# Substitutions in a nanobody against L-rhamnose mutarotase

The target was L-rhamnose mutarotase from Leifsonia poae: MLLPMSADAQTRRVAFQLRVKPDRLDEYLDRHTAVWPEFLAEMEAAGVRNYSIFSRGDGVLFGYYECDDPAASQAQLTATDVDARWQAEMEEFFDRSQAGVEGFTDLVEVFNLDAQLSRARAEGFTG

The starting binder was a 118-residue nanobody: EVQLQESGGGLVQAGGSLRLSCAASGSSFRSLMAGWYRQAPGKQREVVAVIEGTVDTYYVDSVKGRFTISRDNAKNTVYLQMNSLKPEDTAVYYCNVQGPILFSFDEWGKGTLVTVSS

In the starting model, the binder's CDR3 loop lay among hydrophobic target residues, including Phe16, Phe39, Met43, Tyr51 and Trp86. CDR1, CDR2 and part of the framework rested on the target helix bearing Ala71, Gln74 and Thr78.

All structures and binding effects here came from computation, not experiment. Numbering is sequential along each chain, and every substitution is in the binder.

## 1. p.Gly99Asn/p.Asp106Gly

In CDR3, Gly99 made a backbone hydrogen bond to target Gln74, while Asp106 touched target Gln87 and formed a backbone hydrogen bond with target Arg96.

With both replaced, the modelled interaction got weaker, and the starting design remained the running best. Asn99 kept its bond, but Gly106 only grazed Arg96. The binder also shifted, pulling CDR1 off target Phe104. That movement may explain the loss, though neither substitution could be blamed alone.

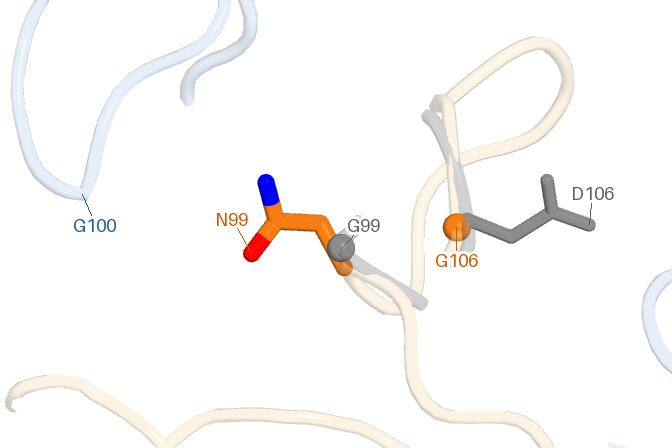
The p.Gly99Asn/p.Asp106Gly mutant near target Gly100, with the old binder laid onto the new pose, old side chains gray, new ones orange and target residues blue. Here and below, any dashes link polar atoms that lie close in one sampled model; the text counts only contacts that most of the models share.

## 2. p.Phe105Arg

Phe105 in CDR3 lay against target Arg96 and Val101.

Computed binding held about level, and arginine was not adopted. It touched target Phe94 instead. Elsewhere, two hydrogen bonds to Arg96 disappeared and binder Glu52 gained a salt bridge with target Arg12, so gains and losses may have cancelled.

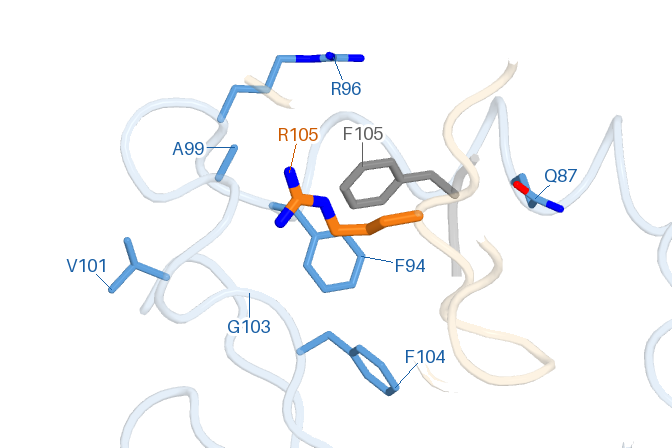
The p.Phe105Arg substitution among target Phe94, Arg96, Val101 and Phe104.

## 3. p.Met33Thr/p.Ser104Gly

Met33 in CDR1 contacted target Ala71 and Gln74, while Ser104 in CDR3 merely brushed target Gln87 and Met90.

This mutant came out ahead in the prediction and became the running best. Thr33 retained the Gln74 contact, and Gly104 made a backbone hydrogen bond to Gln87. Binder Phe103 gained one to target Tyr28, and binder Glu52 was no longer near the like charge of target Asp106. Smaller side chains perhaps let the loops settle closer, but their contributions were not separated.

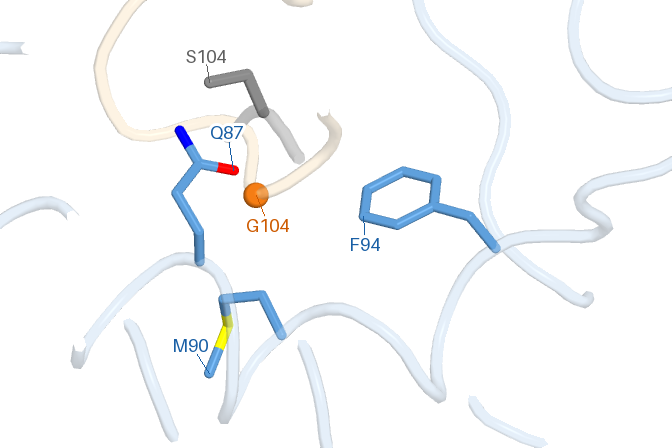
The p.Ser104Gly substitution beside target Gln87, Met90 and Phe94.

## 4. p.Phe105Tyr

Phe105 now touched target Arg96, Val101 and Phe104, with a backbone hydrogen bond to target Gln87.

The prediction hardly moved, so phenylalanine stayed. Tyrosine preserved all but the Phe104 contact, and its hydroxyl apparently found no partner.

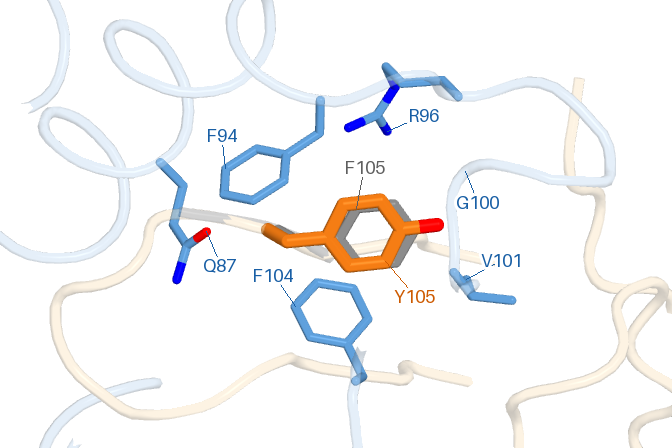
The p.Phe105Tyr substitution with target Gln87, Arg96, Val101 and Phe104.

## 5. p.Glu52Met

Glu52 in CDR2 rested on target Pro70 and hydrogen-bonded to the backbone of target Ala71.

Computed binding went up, and Met52 joined the running best. It gave up the hydrogen bond but packed against Pro70, Ala71 and target Gln74, while binder Phe105 reached target Phe94. A flexible nonpolar chain probably suited this proline and alanine surface better than a carboxylate, which is costly to strip of water.

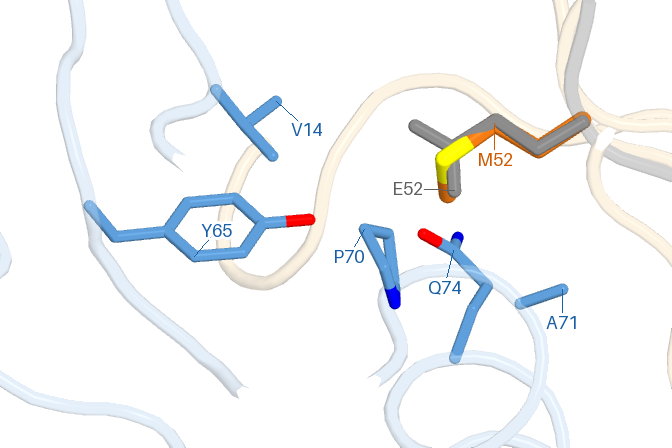
The p.Glu52Met substitution against target Pro70, Ala71 and Gln74.

## 6. p.Gly99Tyr

Lacking a side chain, Gly99 offered only its backbone hydrogen bond to target Gln74.

The mutant roughly tied with the running best in the prediction and was set aside. Tyrosine kept the bond and reached target Leu18, Phe94, Ala99 and Phe104, but binder Ile101 lost target Tyr65 and Ser73. The ring evidently fitted, perhaps at its neighbor's expense.

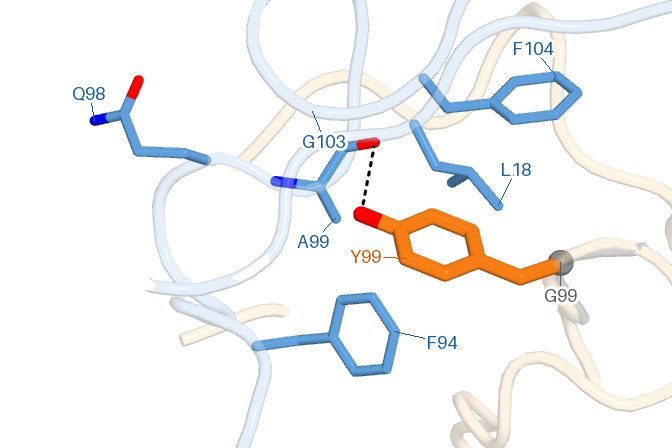
The p.Gly99Tyr substitution among target Leu18, Phe94, Ala99 and Phe104.

## 7. p.Asp106Asn

Binder Asp106 still touched target Gln87 and held its backbone hydrogen bond with target Arg96.

Modelled binding was essentially unchanged, and aspartate was retained. Asparagine kept only the Gln87 contact, suggesting that neither the charge nor that bond was essential.

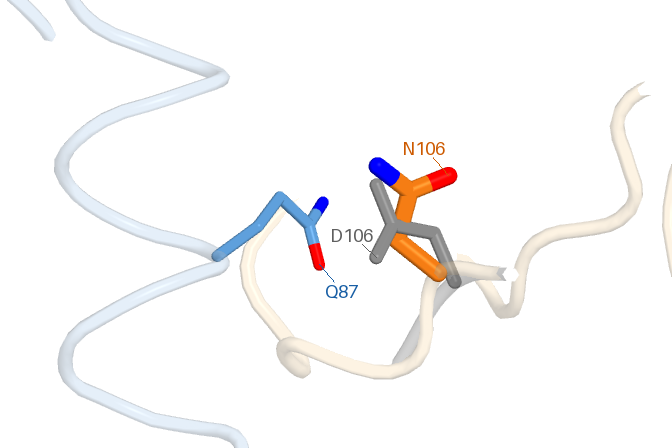
The p.Asp106Asn substitution next to target Gln87.

## 8. p.Ser31Gly

Ser31 in CDR1 sat against target Phe104.

Predicted binding stayed much the same, as did the running best. Glycine scarcely reached Phe104, while binder Val2 gained a backbone hydrogen bond with target Arg96 and contact with target Val101. The serine either contributed little or was compensated for.

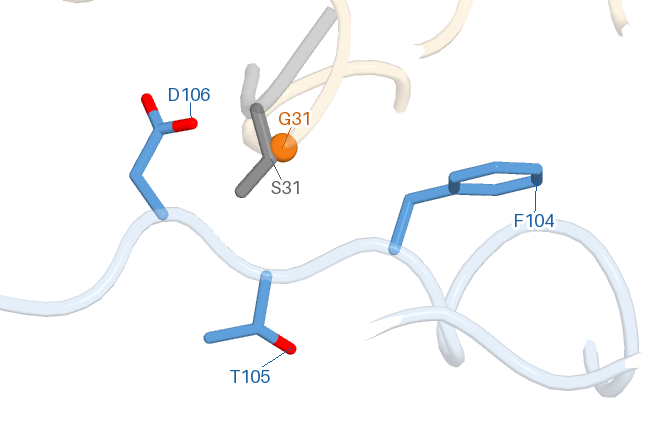
The p.Ser31Gly substitution near target Phe104, Thr105 and Asp106.

## 9. p.Phe103Ser

Phe103 in CDR3 packed against target Leu18, Phe94 and Phe104, and its backbone hydrogen-bonded to target Tyr28.

The serine mutant scored above the running best in the prediction and replaced it. Only the Tyr28 bond survived at this position, while binder Val2 engaged target Arg96 and Val101. The contacts did not readily explain the gain, since the same Val2 contacts had brought no benefit in mutant 8. The ring may have crowded the loop.

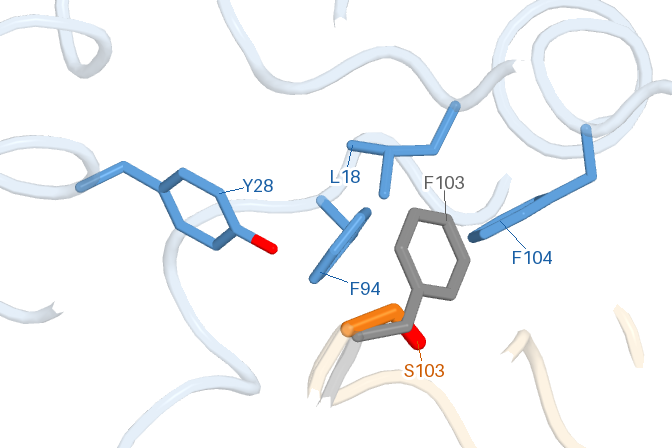
The p.Phe103Ser substitution with target Leu18, Tyr28, Phe94 and Phe104.

## 10. p.Ile101Val/p.Leu102Ser

In CDR3, Ile101 contacted target Met43, Tyr51, Tyr65, Ser73, Gln74 and Leu77. Leu102 filled a pocket of target His32, Val35, Phe39, Met43, Tyr51 and Trp86.

Computed binding went down, and the pair was dropped. Valine lost Tyr65 and Ser73. Serine hydrogen-bonded to Tyr51 but packed only against Phe39. Shortening both side chains likely left hydrophobic space unfilled, although the cost of each was unknown.

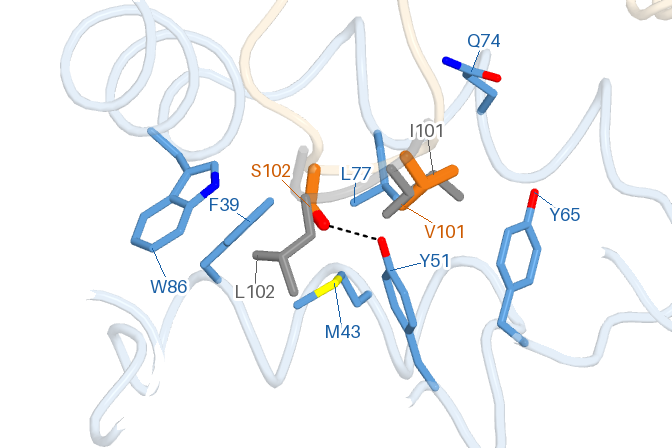
The p.Ile101Val/p.Leu102Ser substitutions among target Phe39, Met43, Tyr51, Tyr65, Leu77 and Trp86.

## 11. p.Gly104His/p.Asp106Tyr

In the running best, Gly104 only skimmed target Trp86, Gln87, Met90, Glu91 and Phe94. Binder Asp106 retained its links to target Gln87 and Arg96.

The modelled interaction got much weaker, and neither substitution was kept. Histidine packed against Trp86, Met90 and Phe94, while tyrosine touched Gln87 without the Arg96 bond. Binder Val2 and Ser27 also lost contacts. One or both rings may have been too bulky for the loop to seat properly.

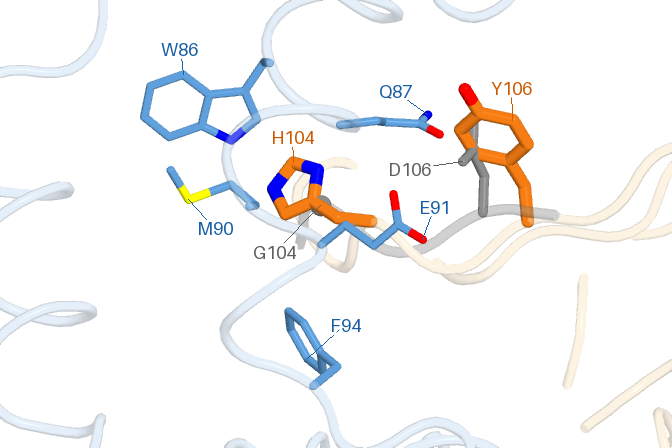
The p.Gly104His/p.Asp106Tyr substitutions beside target Trp86, Gln87, Met90 and Phe94.

## 12. p.Gly99Arg/p.Leu102Thr

Gly99 held its backbone bond to target Gln74. Leu102, besides filling its pocket, made backbone hydrogen bonds to target His32 and Trp86.

This pair came out far behind in the prediction and was discarded. Arginine kept the Gln74 bond and touched target Phe94. Threonine hydrogen-bonded to target Tyr51, but lost target His32 and Val35 and its packing against Trp86. An underfilled pocket, a charge in greasy surroundings, or both could have been responsible.

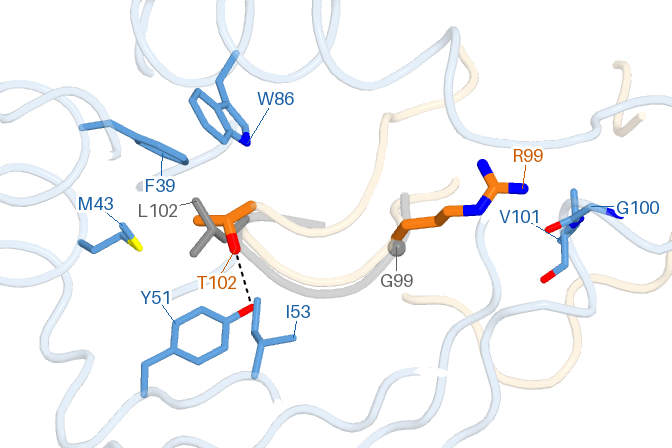
The p.Gly99Arg/p.Leu102Thr substitutions with target Phe39, Met43, Tyr51 and Trp86.

## 13. p.Phe105Met

By this stage, Phe105 lay against target Phe94, Arg96 and Phe104, its backbone bonded to target Gln87.

The mutant scored below the running best in the prediction, so Phe105 remained. Methionine lost Phe94, and binder Ile101 lost target Ser73. Those losses may have mattered, but a simple need for a ring seemed unlikely, since arginine had been tolerated in the starting design.

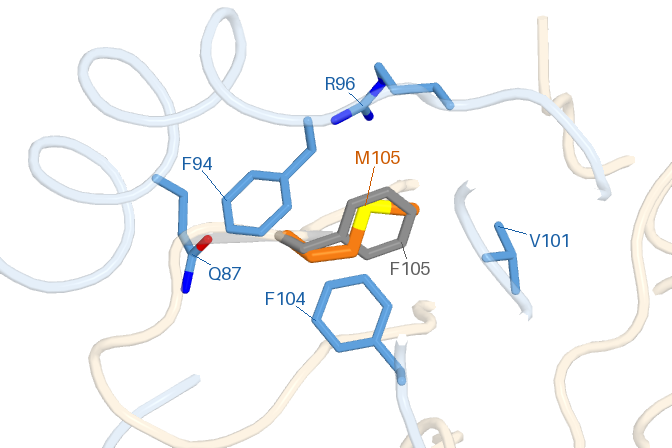
The p.Phe105Met substitution near target Gln87, Phe94, Arg96 and Phe104.

## 14. p.Tyr58Phe/p.Gly99Asp

Tyr58 in CDR2 covered target Ala71, Ala72 and Ala75, and Gly99 bonded to target Gln74 as before.

Predicted binding went down, leaving the running best in place. Phenylalanine covered the same alanines. Aspartate kept the backbone bond, touched target Phe104 and formed a salt bridge with target Arg96, yet binder Val2 lost its hold on Arg96 and target Val101. The aspartate was the likelier cause, though it was not tested alone.

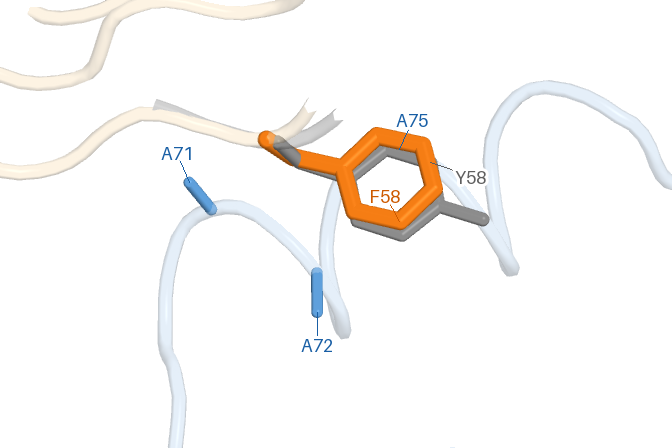
The p.Tyr58Phe substitution over target Ala71, Ala72 and Ala75.

## 15. p.Thr33Leu/p.Leu102Lys

Thr33 touched target Gln74, and Leu102 occupied the pocket around target Val35, Phe39 and Trp86.

Computed binding fell steeply, and the mutant was not carried forward. Leu33 preserved the Gln74 contact. Lysine hydrogen-bonded to target His32 and kept much of the packing, but lost Val35. Burying a charge without an acidic partner was the probable cost, although a contribution from Leu33 could not be excluded.

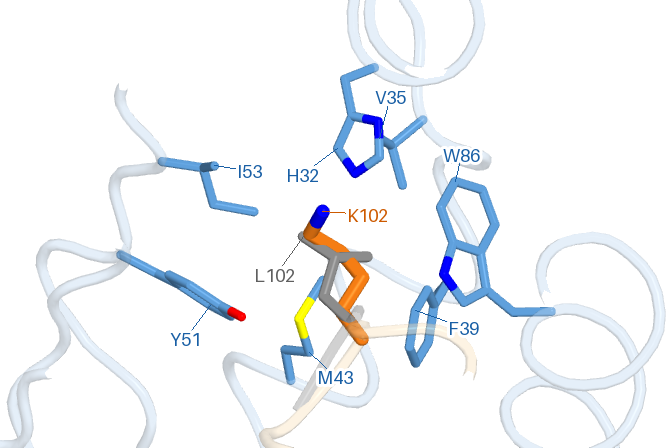
The p.Leu102Lys substitution among target His32, Val35, Phe39, Met43, Tyr51 and Trp86.

## The final design

The overall best was mutant 9, carrying p.Met33Thr/p.Glu52Met/p.Phe103Ser/p.Ser104Gly: EVQLQESGGGLVQAGGSLRLSCAASGSSFRSLTAGWYRQAPGKQREVVAVIMGTVDTYYVDSVKGRFTISRDNAKNTVYLQMNSLKPEDTAVYYCNVQGPILSGFDEWGKGTLVTVSS

It came out far ahead of the starting design in the prediction, and its interface was modelled with confidence.

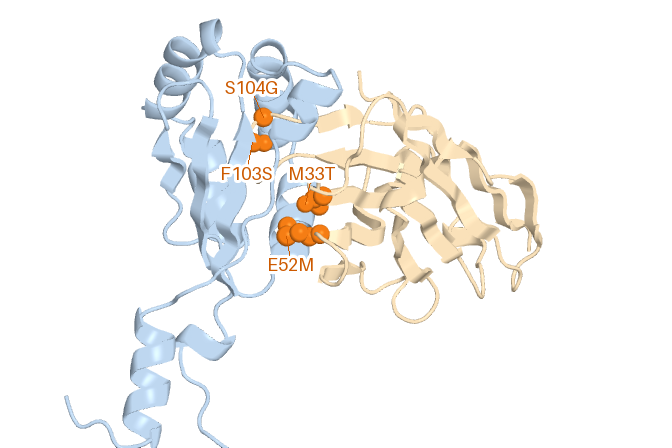
The whole final complex, with the target pale blue, the binder pale orange and side chains that differ from the start as orange spheres.

## What the predictions favored

The heart of the modelled interface was CDR3: Pro100 against target Phe16 and Phe104, and Ile101 and Leu102 around target Met43 and Tyr51. The predictions favored full-sized aliphatic residues at binder positions 101 and 102. Every mutant with a polar or charged residue at 102 fell behind, though each carried a second substitution.

Next along the loop, small residues fared best: serine at 103 and, alongside Thr33, glycine at 104. No replacement improved on Phe105. Position 99 kept its backbone bond to target Gln74 throughout and tolerated tyrosine, while 106 tolerated asparagine.

Around the target helix, the predictions favored nonpolar Met52 over glutamate. Binder Tyr58 on the target's alanines, binder Gln98 bonded to target Gln74 and Thr78, and the salt bridge from binder Asp56 to target Arg12 all persisted, though none was tested alone.

The predictions argued against polar groups in the Leu102 pocket, paired bulky residues at binder positions 104 and 106, and probably charge at 99, even when these brought new hydrogen bonds, packing or a salt bridge.